# Fitting a nanobody to cytochrome b-c1 complex subunit 7

This site on subunit 7 of the flowering-plant cytochrome b-c1 complex posed a mixed chemical problem. Helices bearing leucine, methionine and tyrosine lay beside charged residues and a loop with exposed backbone, so a binder had to cover greasy surface without stranding polar groups away from water.

Target sequence: MSSLLKSFVDPKKNWLAALHMKTLSRRLRKYGLRYDDLYDPYYDLDVKETLNRLPTEIVDARNQRLKRAMDLSMKHEYLPENLQAMQTPFRGYLKDMLALVKKERAEREALGALPLYQRTIP

Starting nanobody: QLQLVESGGGLVQAGGSMRLSCAASRNLRGYAVGWHRQAPGKQRELVAKIFVGVTDYADSVKGRFTISRDNTKNTVYLQMNSLKVEDTAVYYCAALDFLTGDSYWGQGTQVTVSS

This is the structural model for those sequences.
């Protein structure tokens, strides 16, 4: 995680970050996962709220991918090669809603942290 | 190295309840965690699993067992209710990091259900 942040400021780390992303893509394809599937609502309340707001179809698909990945991993198996090739591990579905949830929380905290007379109302 | 230590096993009467704990040596963020069991003379089987808020159970324990996670204690629980003699087994906690492929197992805790 921190290595990806460092790659934005170091050209050698940009090459290393690209190699790391390639390795990550390969591993996600083996289990039929997307990167966004790995955001954990148990550790991030913004993620929990985001999943609560997303369309049911998107959340159901996420849950099905996670159940399949858990089943494959416990059997020490991977998806067949043809299905691995069909995966889109970096096609996201959380970004816009998660950004909105984080913005709304930050606004609430800013309003709650100021004395009443100094608050700005959204 | 992630280390897993199971606890909470022991002897219990049929119909009773028991909670197993799997304490991790570090944060379990990004790990899929499963409870497995192995009865004498049988193959090890997955009983319950949890990953990023999604749970699933073996048919034989659905409605009786609940897997859960405590974010503050790096601990995964297996709540076992309405225990049966056939639930007698050594219970193992296992964790898998999908991004690295690394897997880790605890040493197991014995659960014995008497009639």
């Amino acid at each position: 995680m921190s290595s990806l942040l460092k790659s934005f400021v170091d050209p050698k780390k940009n090459w290393l970050a690209a190699l790391h992303m390639k390795t990550l893509s390969r591993r996600l394809r083996k289990y039929g996962l997307r990167y966004d599937d790995l955001y954990d609502p148990y550790y991030d309340l913004d993620v929990k709220e985001t999943l609560n707001r997303l369309p049911t179809e998107i959340v159901d698909a996420r849950n099905q991918r996670l159940k399949r990945a858990m089943d494959l991993s416990m059997k020490h198996e991977y998806l067949p090669e043809n299905l691995q090739a069909m995966q889109t591990p970096f096609r996201g579905y959380l970004k816009d809603m998660l950004a909105l949830v984080k913005k709304e929380r930050a606004e609430r905290e800013a309003l709650g942290a100021l004395p009443l007379y100094q608050r700005t109302i959204p | 190295q992630l280390q897993l230590v199971e606890s909470g096993g022991g002897l219990v009467q049929a119909g009773g309840s028991m909670r197993l704990s799997c304490a991790a040596s570090r944060n379990l963020r990004g790990y899929a965690v499963g409870w497995h069991r192995q009865a004498p003379g049988k193959q090890r089987e997955l009983v319950a699993k949890i990953f990023v808020g999604v749970t699933d159970y073996a048919d034989s324990v659905k409605g009786r067992f609940t897997i859960s996670r405590d974010n503050t204690k790096n601990t995964v629980y297996l709540q076992m209710n309405s225990l049966k003699v056939e639930d007698t087994a050594v219970y193992y906690c296992a964790a898998l990091d999908f991004l690295t492929g690394d897997s880790y197992w605890g040493q197991g805790t014995q659960v014995t259900v008497s009639s």

The structures and outcomes here are all predictions, with no affinity measurements behind them. Numbering runs sequentially along each chain and follows no antibody scheme. Each mutant was built on the best design so far and compared with it.

## CDR2 at the target loop, CDR3 on the helices

The replacement V52P in CDR2 ranked far worse than the start. Valine had rested against target L38, D40 and L66, whereas the proline mutant could not be placed reliably on the target. Proline restricts the backbone and removes its amide hydrogen, so it may have distorted CDR2.

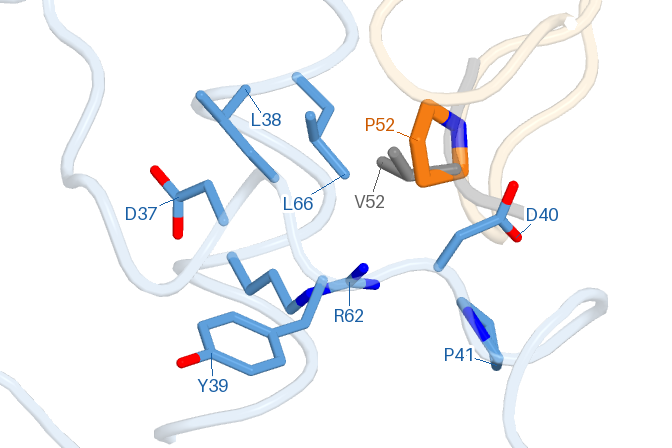
V52P is shown near target D37 to P41, R62 and L66, with the old side chain gray, the new one orange and target residues blue. Only one of the repeated predictions is pictured each time, with dashes for its possible hydrogen bonds; only those that persist from model to model count as bonds in the text.

Together, G53A in CDR2 and F98N in CDR3 were expected to hurt. Binder position 53 only grazed the target loop before and after. N98 made a hydrogen bond to target S73 but gave up the ring's contacts with target Y31, L33 and A69. CDR2 also lost some packing, and binder D56 came close to the like-charged target D71. Lost hydrophobic cover was a plausible cause, though neither replacement was tested alone.

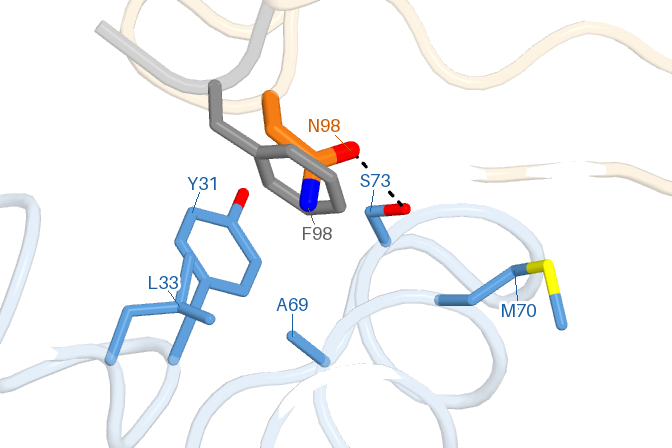
F98N is shown with target Y31, L33, A69, M70 and S73.

F98M ranked about level with the start, which stayed in place. Methionine still reached target Y31, A69 and S73, though not L33. A flexible nonpolar chain could apparently do much of the ring's job.

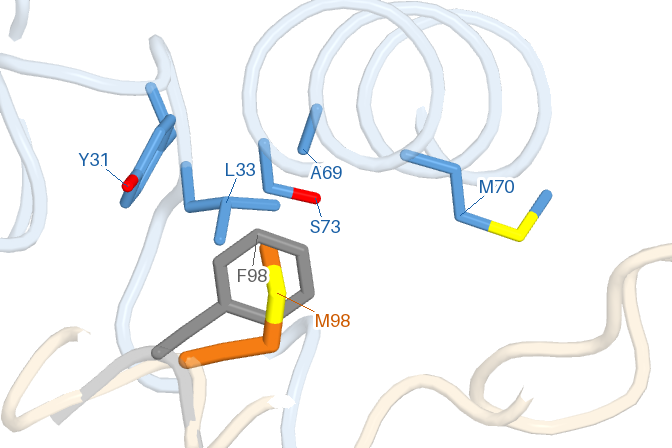
F98M is shown among target Y31, L33, A69, M70 and S73.

A mutant combining Y31V in CDR1 with V52N ranked better, and both replacements were carried forward. Binder position 31 had no lasting target contact in either form. N52 stayed against target D40 and L66 while adding hydrogen bonds to the backbone of target D37, L38 and Y39, and its own backbone bonded to target R62. An amide suits exposed peptide groups, which made N52 the likelier contributor, although this pair alone could not show it.

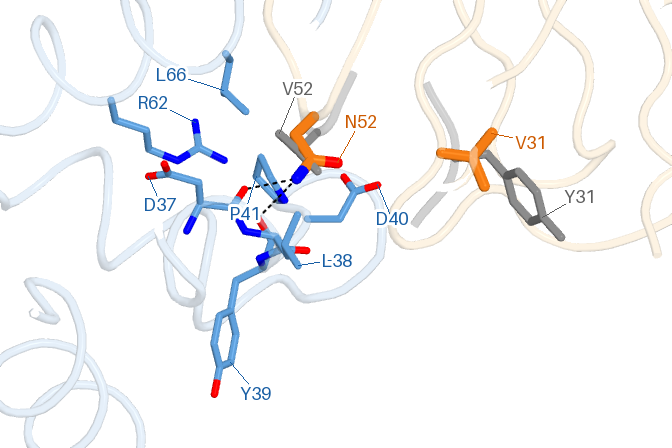
V52N and Y31V are shown with target D37 to P41, R62 and L66.

Next door, F51H was expected to hurt badly. The phenylalanine had lain on a hydrophobic patch formed by target L33, L66 and M70, and with histidine no dependable complex emerged. The more polar ring probably could not repay the cost of leaving water for that surface.

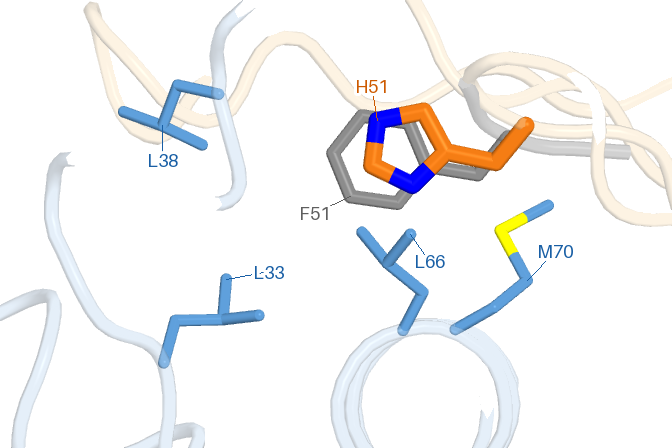
F51H is shown beside target L33, L38, L66 and M70.

N52S made little difference to the ranking, so asparagine was retained. Serine still hydrogen-bonded to the backbone of target D37 and Y39, and its side chain also bonded to target R62. A small hydroxyl seemed able to serve much the same polar groups as the amide.

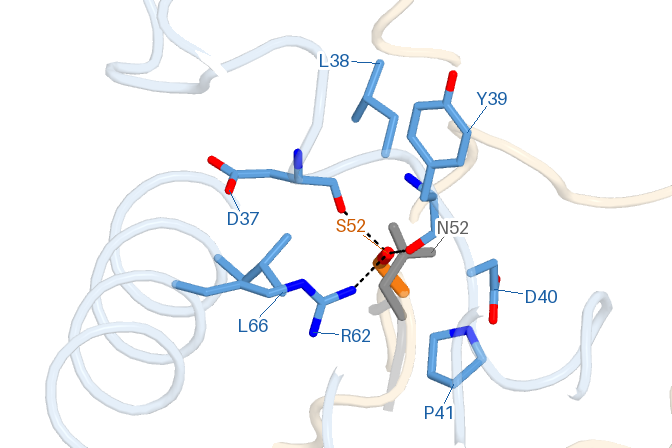
N52S is shown with target D37 to P41, R62 and L66.

## Charges and packing along the helices

Making the CDR2 replacement K49L gave a design that ranked worse. Lysine had done double duty, laying its carbon chain along target M70 and forming a salt bridge with target D71. Leucine touched target M70 and M74 but could not pair with the acid. The added nonpolar contact apparently did not make up for removing a positive charge beside it.

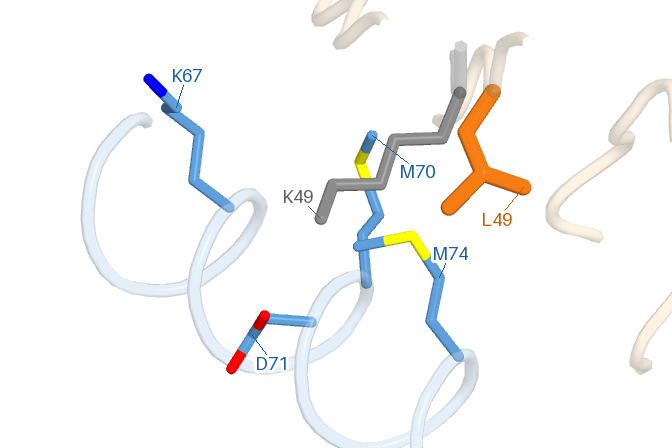
K49L is shown near target K67, M70, D71 and M74.

T100D in CDR3 was expected to help, and it joined the best design so far. The contacts did not explain this well. The backbone of T100 had hydrogen-bonded to target R27, while D100 only brushed that residue. Elsewhere, binder N71 regained contact with target Y43, and binder K49 lost its salt bridge. Longer-range attraction between aspartate and arginine was possible, but no salt bridge between them was modelled.

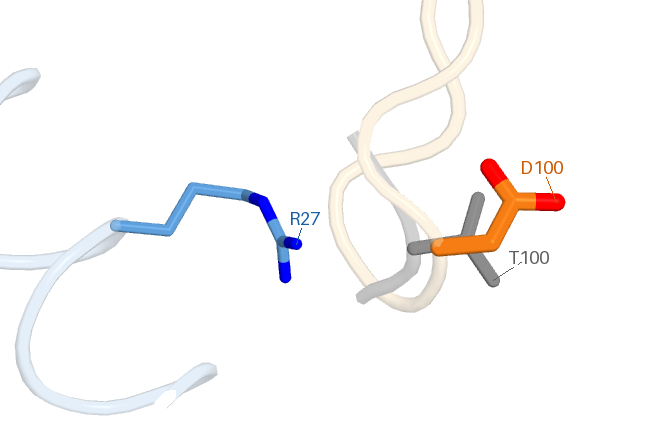
T100D is shown next to target R27.

Pairing G34I in CDR1 with F98Q ranked far worse. Glycine had just skimmed target M74, and phenylalanine had covered target Y31, L33, A69 and S73. The double mutant had no trustworthy placement. Isoleucine may have crowded a tight spot, glutamine may have been too polar for the patch, or both.

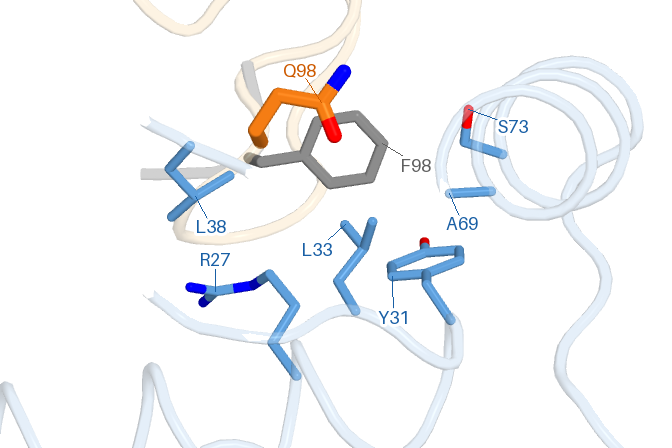
F98Q, laid onto the earlier design's pose, is shown with target R27, Y31, L33, L38, A69 and S73.

## Around the target's tyrosine-rich loop

N52V, which restored the starting residue, ranked worse. Valine kept contact with target D40 and L66, but the hydrogen bonds to the target backbone and R62 disappeared. Because binder V31 was still present, this supported the view that asparagine had mattered in the earlier pair.

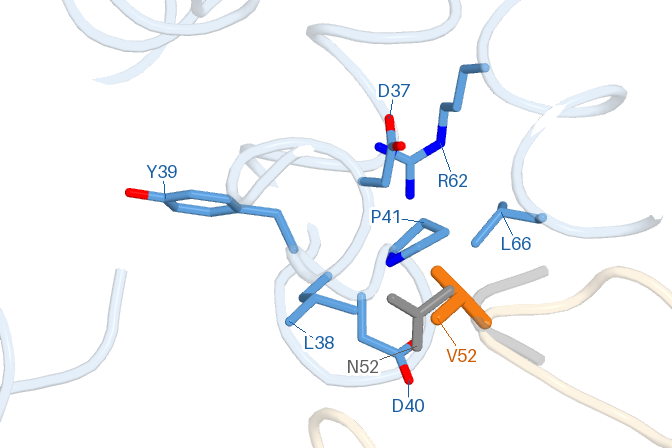
N52V is shown against target D37 to P41, R62 and L66.

With N52M the ranking hardly moved, and N52 stayed. Methionine made none of asparagine's hydrogen bonds, yet it stretched along target D37, L38, Y39 and D40. Polarity was therefore not the only option here. Asparagine, serine and methionine all engaged target D37 and Y39, by bonding or by packing, and the short, branched valine may have ranked lower because it did neither.

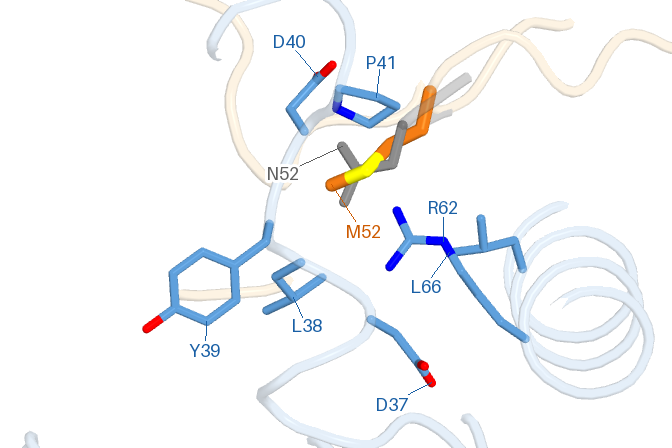
N52M is shown alongside target D37 to P41, R62 and L66.

In CDR1, N27V was expected to hurt. Both residues touched target Y43, but the neighbours shifted: binder L28 took over from R29 against that tyrosine, and binder V54 lost target K67. Salt bridges appeared from binder K49 to target D71 and from binder D56 to target K67, so the contacts gave no clear reason for the decline.

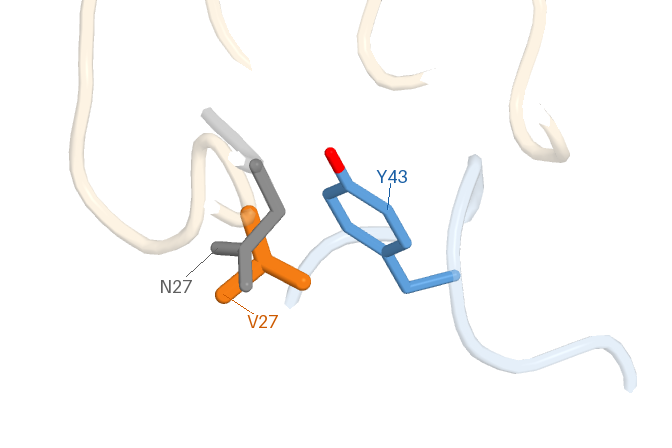
N27V is shown beside target Y43.

The mutant carrying both F51L and N52V ranked about the same as the best design so far and was not adopted. L51 kept target L66 and M70 but lost L33, while V52 traded the hydrogen bonds for packing against target L38, D40 and L66. Since N52V alone had ranked worse on this same background, leucine appeared to offset its cost, perhaps by changing how the two neighbours shared the space. Leucine was never tested beside N52.

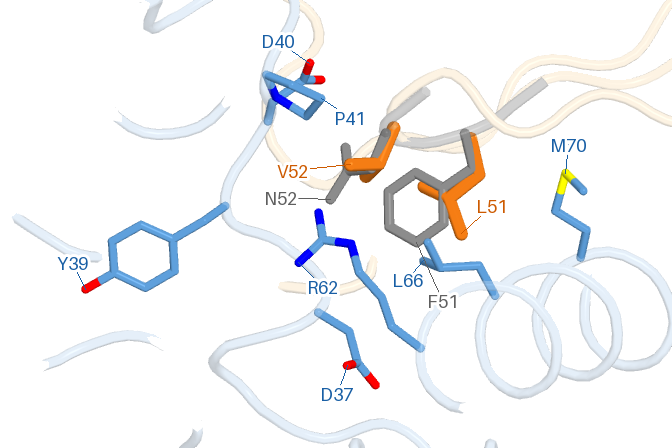
F51L and N52V are shown with target D37, Y39, D40, P41, R62, L66 and M70.

Replacing the CDR1 asparagine through N27M also produced a design that ranked worse. Methionine still met target Y43, while the backbone of binder N52 lost its hydrogen bond to target R62. With both a branched and a flexible hydrophobic residue ranking lower, asparagine may have supported the shape or hydration of CDR1.

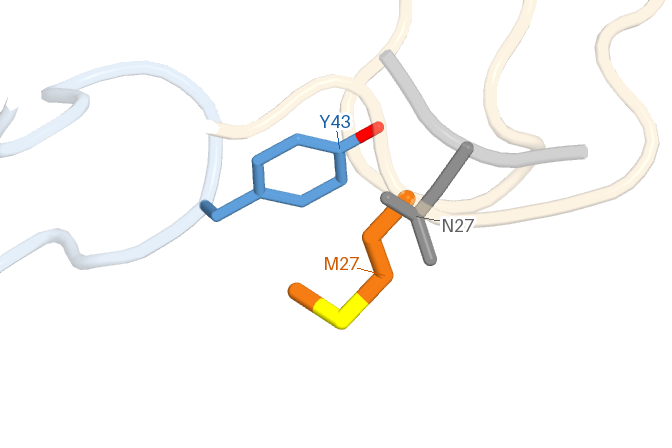
N27M is shown next to target Y43.

## The base of CDR3 and the CDR1 edge

L96F in CDR3 was expected to help greatly, and it was carried forward. Leucine had touched only target S73, whereas phenylalanine kept that contact and extended to target Y31. The larger, flat ring probably filled space beside the tyrosine, which binder F98 also contacted. The gain came even though binder N52 lost its hydrogen bond to the backbone of target Y39.

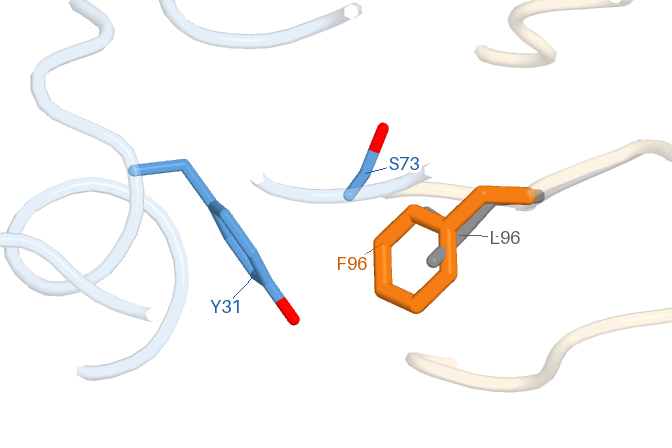
L96F is shown with target Y31 and S73.

R29V in CDR1 was expected neither to help nor to hurt, so arginine remained. The side chain swapped its contact with target Y43 for one with target M1. Binder F51 picked up target L33, and binder N52 recovered its bond to target Y39. The level result suggested that this arginine was not essential.

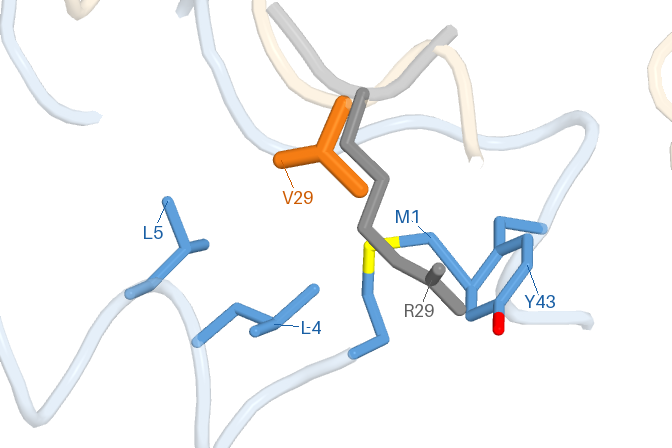
R29V is shown near target M1, L4, L5 and Y43.

The F96R mutant ranked far worse. Arginine hydrogen-bonded to the backbone of target S73 and lay against target S73 and M74, but it gave up target Y31. The backbone of binder F98 also lost its bond to target R27. Size alone was evidently not enough, and a charged group was probably a poor substitute for a ring on this largely nonpolar surface.

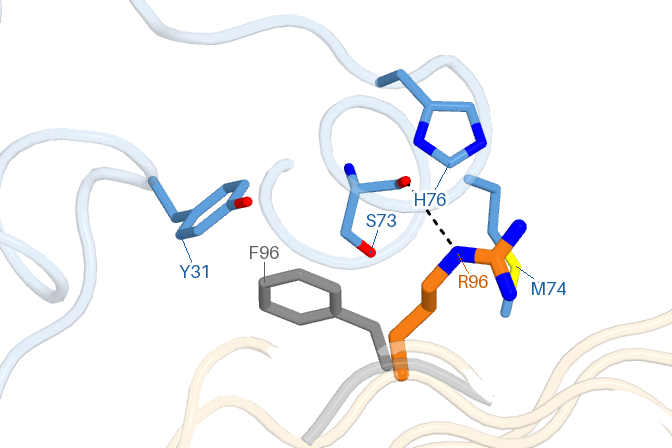
F96R is shown among target Y31, S73, M74 and H76.

## The interface as a whole

The best design overall carried Y31V, V52N, L96F and T100D, and it ranked far better than the start, with a confidently predicted interface.

Final nanobody: QLQLVESGGGLVQAGGSMRLSCAASRNLRGVAVGWHRQAPGKQRELVAKIFNGVTDYADSVKGRFTISRDNTKNTVYLQMNSLKVEDTAVYYCAAFDFLDGDSYWGQGTQVTVSS

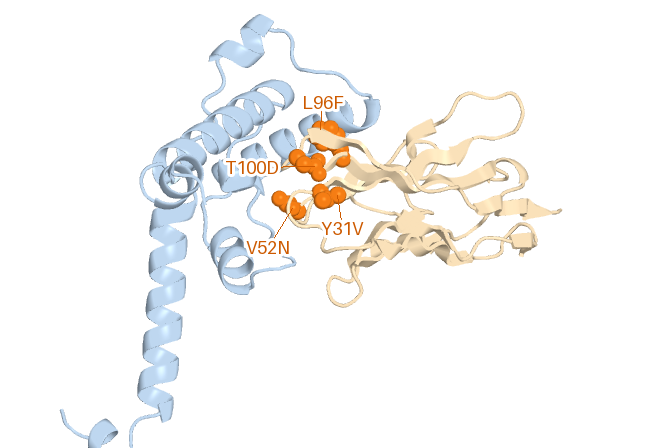
The whole final complex is shown with the target pale blue, the binder pale orange and the side chains that differ from the start as orange spheres.

Over the helices, the predictions favored hydrophobic cover. Phenylalanine at binder position 96, against target Y31 and S73, gave the largest predicted gain. Binder position 98 accepted phenylalanine or methionine. Position 51 suited phenylalanine over target L66 and M70, or leucine when paired with V52.

At the target loop, they favored a residue at binder position 52 that engaged target D37 to Y39, whether asparagine, serine or methionine. Around that core they preferred binder K49 near target D71, N27 beside target Y43 and, for less clear reasons, D100 near target R27. Binder V54 on the helix and framework R69 and N71 at the loop also formed part of the modelled interface, but they were never varied.

The replacements to avoid, by these predictions, were above all proline at binder position 52, histidine at 51 and arginine at 96, followed by leucine at 49, valine or methionine at 27, and valine at 52 beside F51. Amides at position 98 also looked risky, although they were only tested alongside other replacements.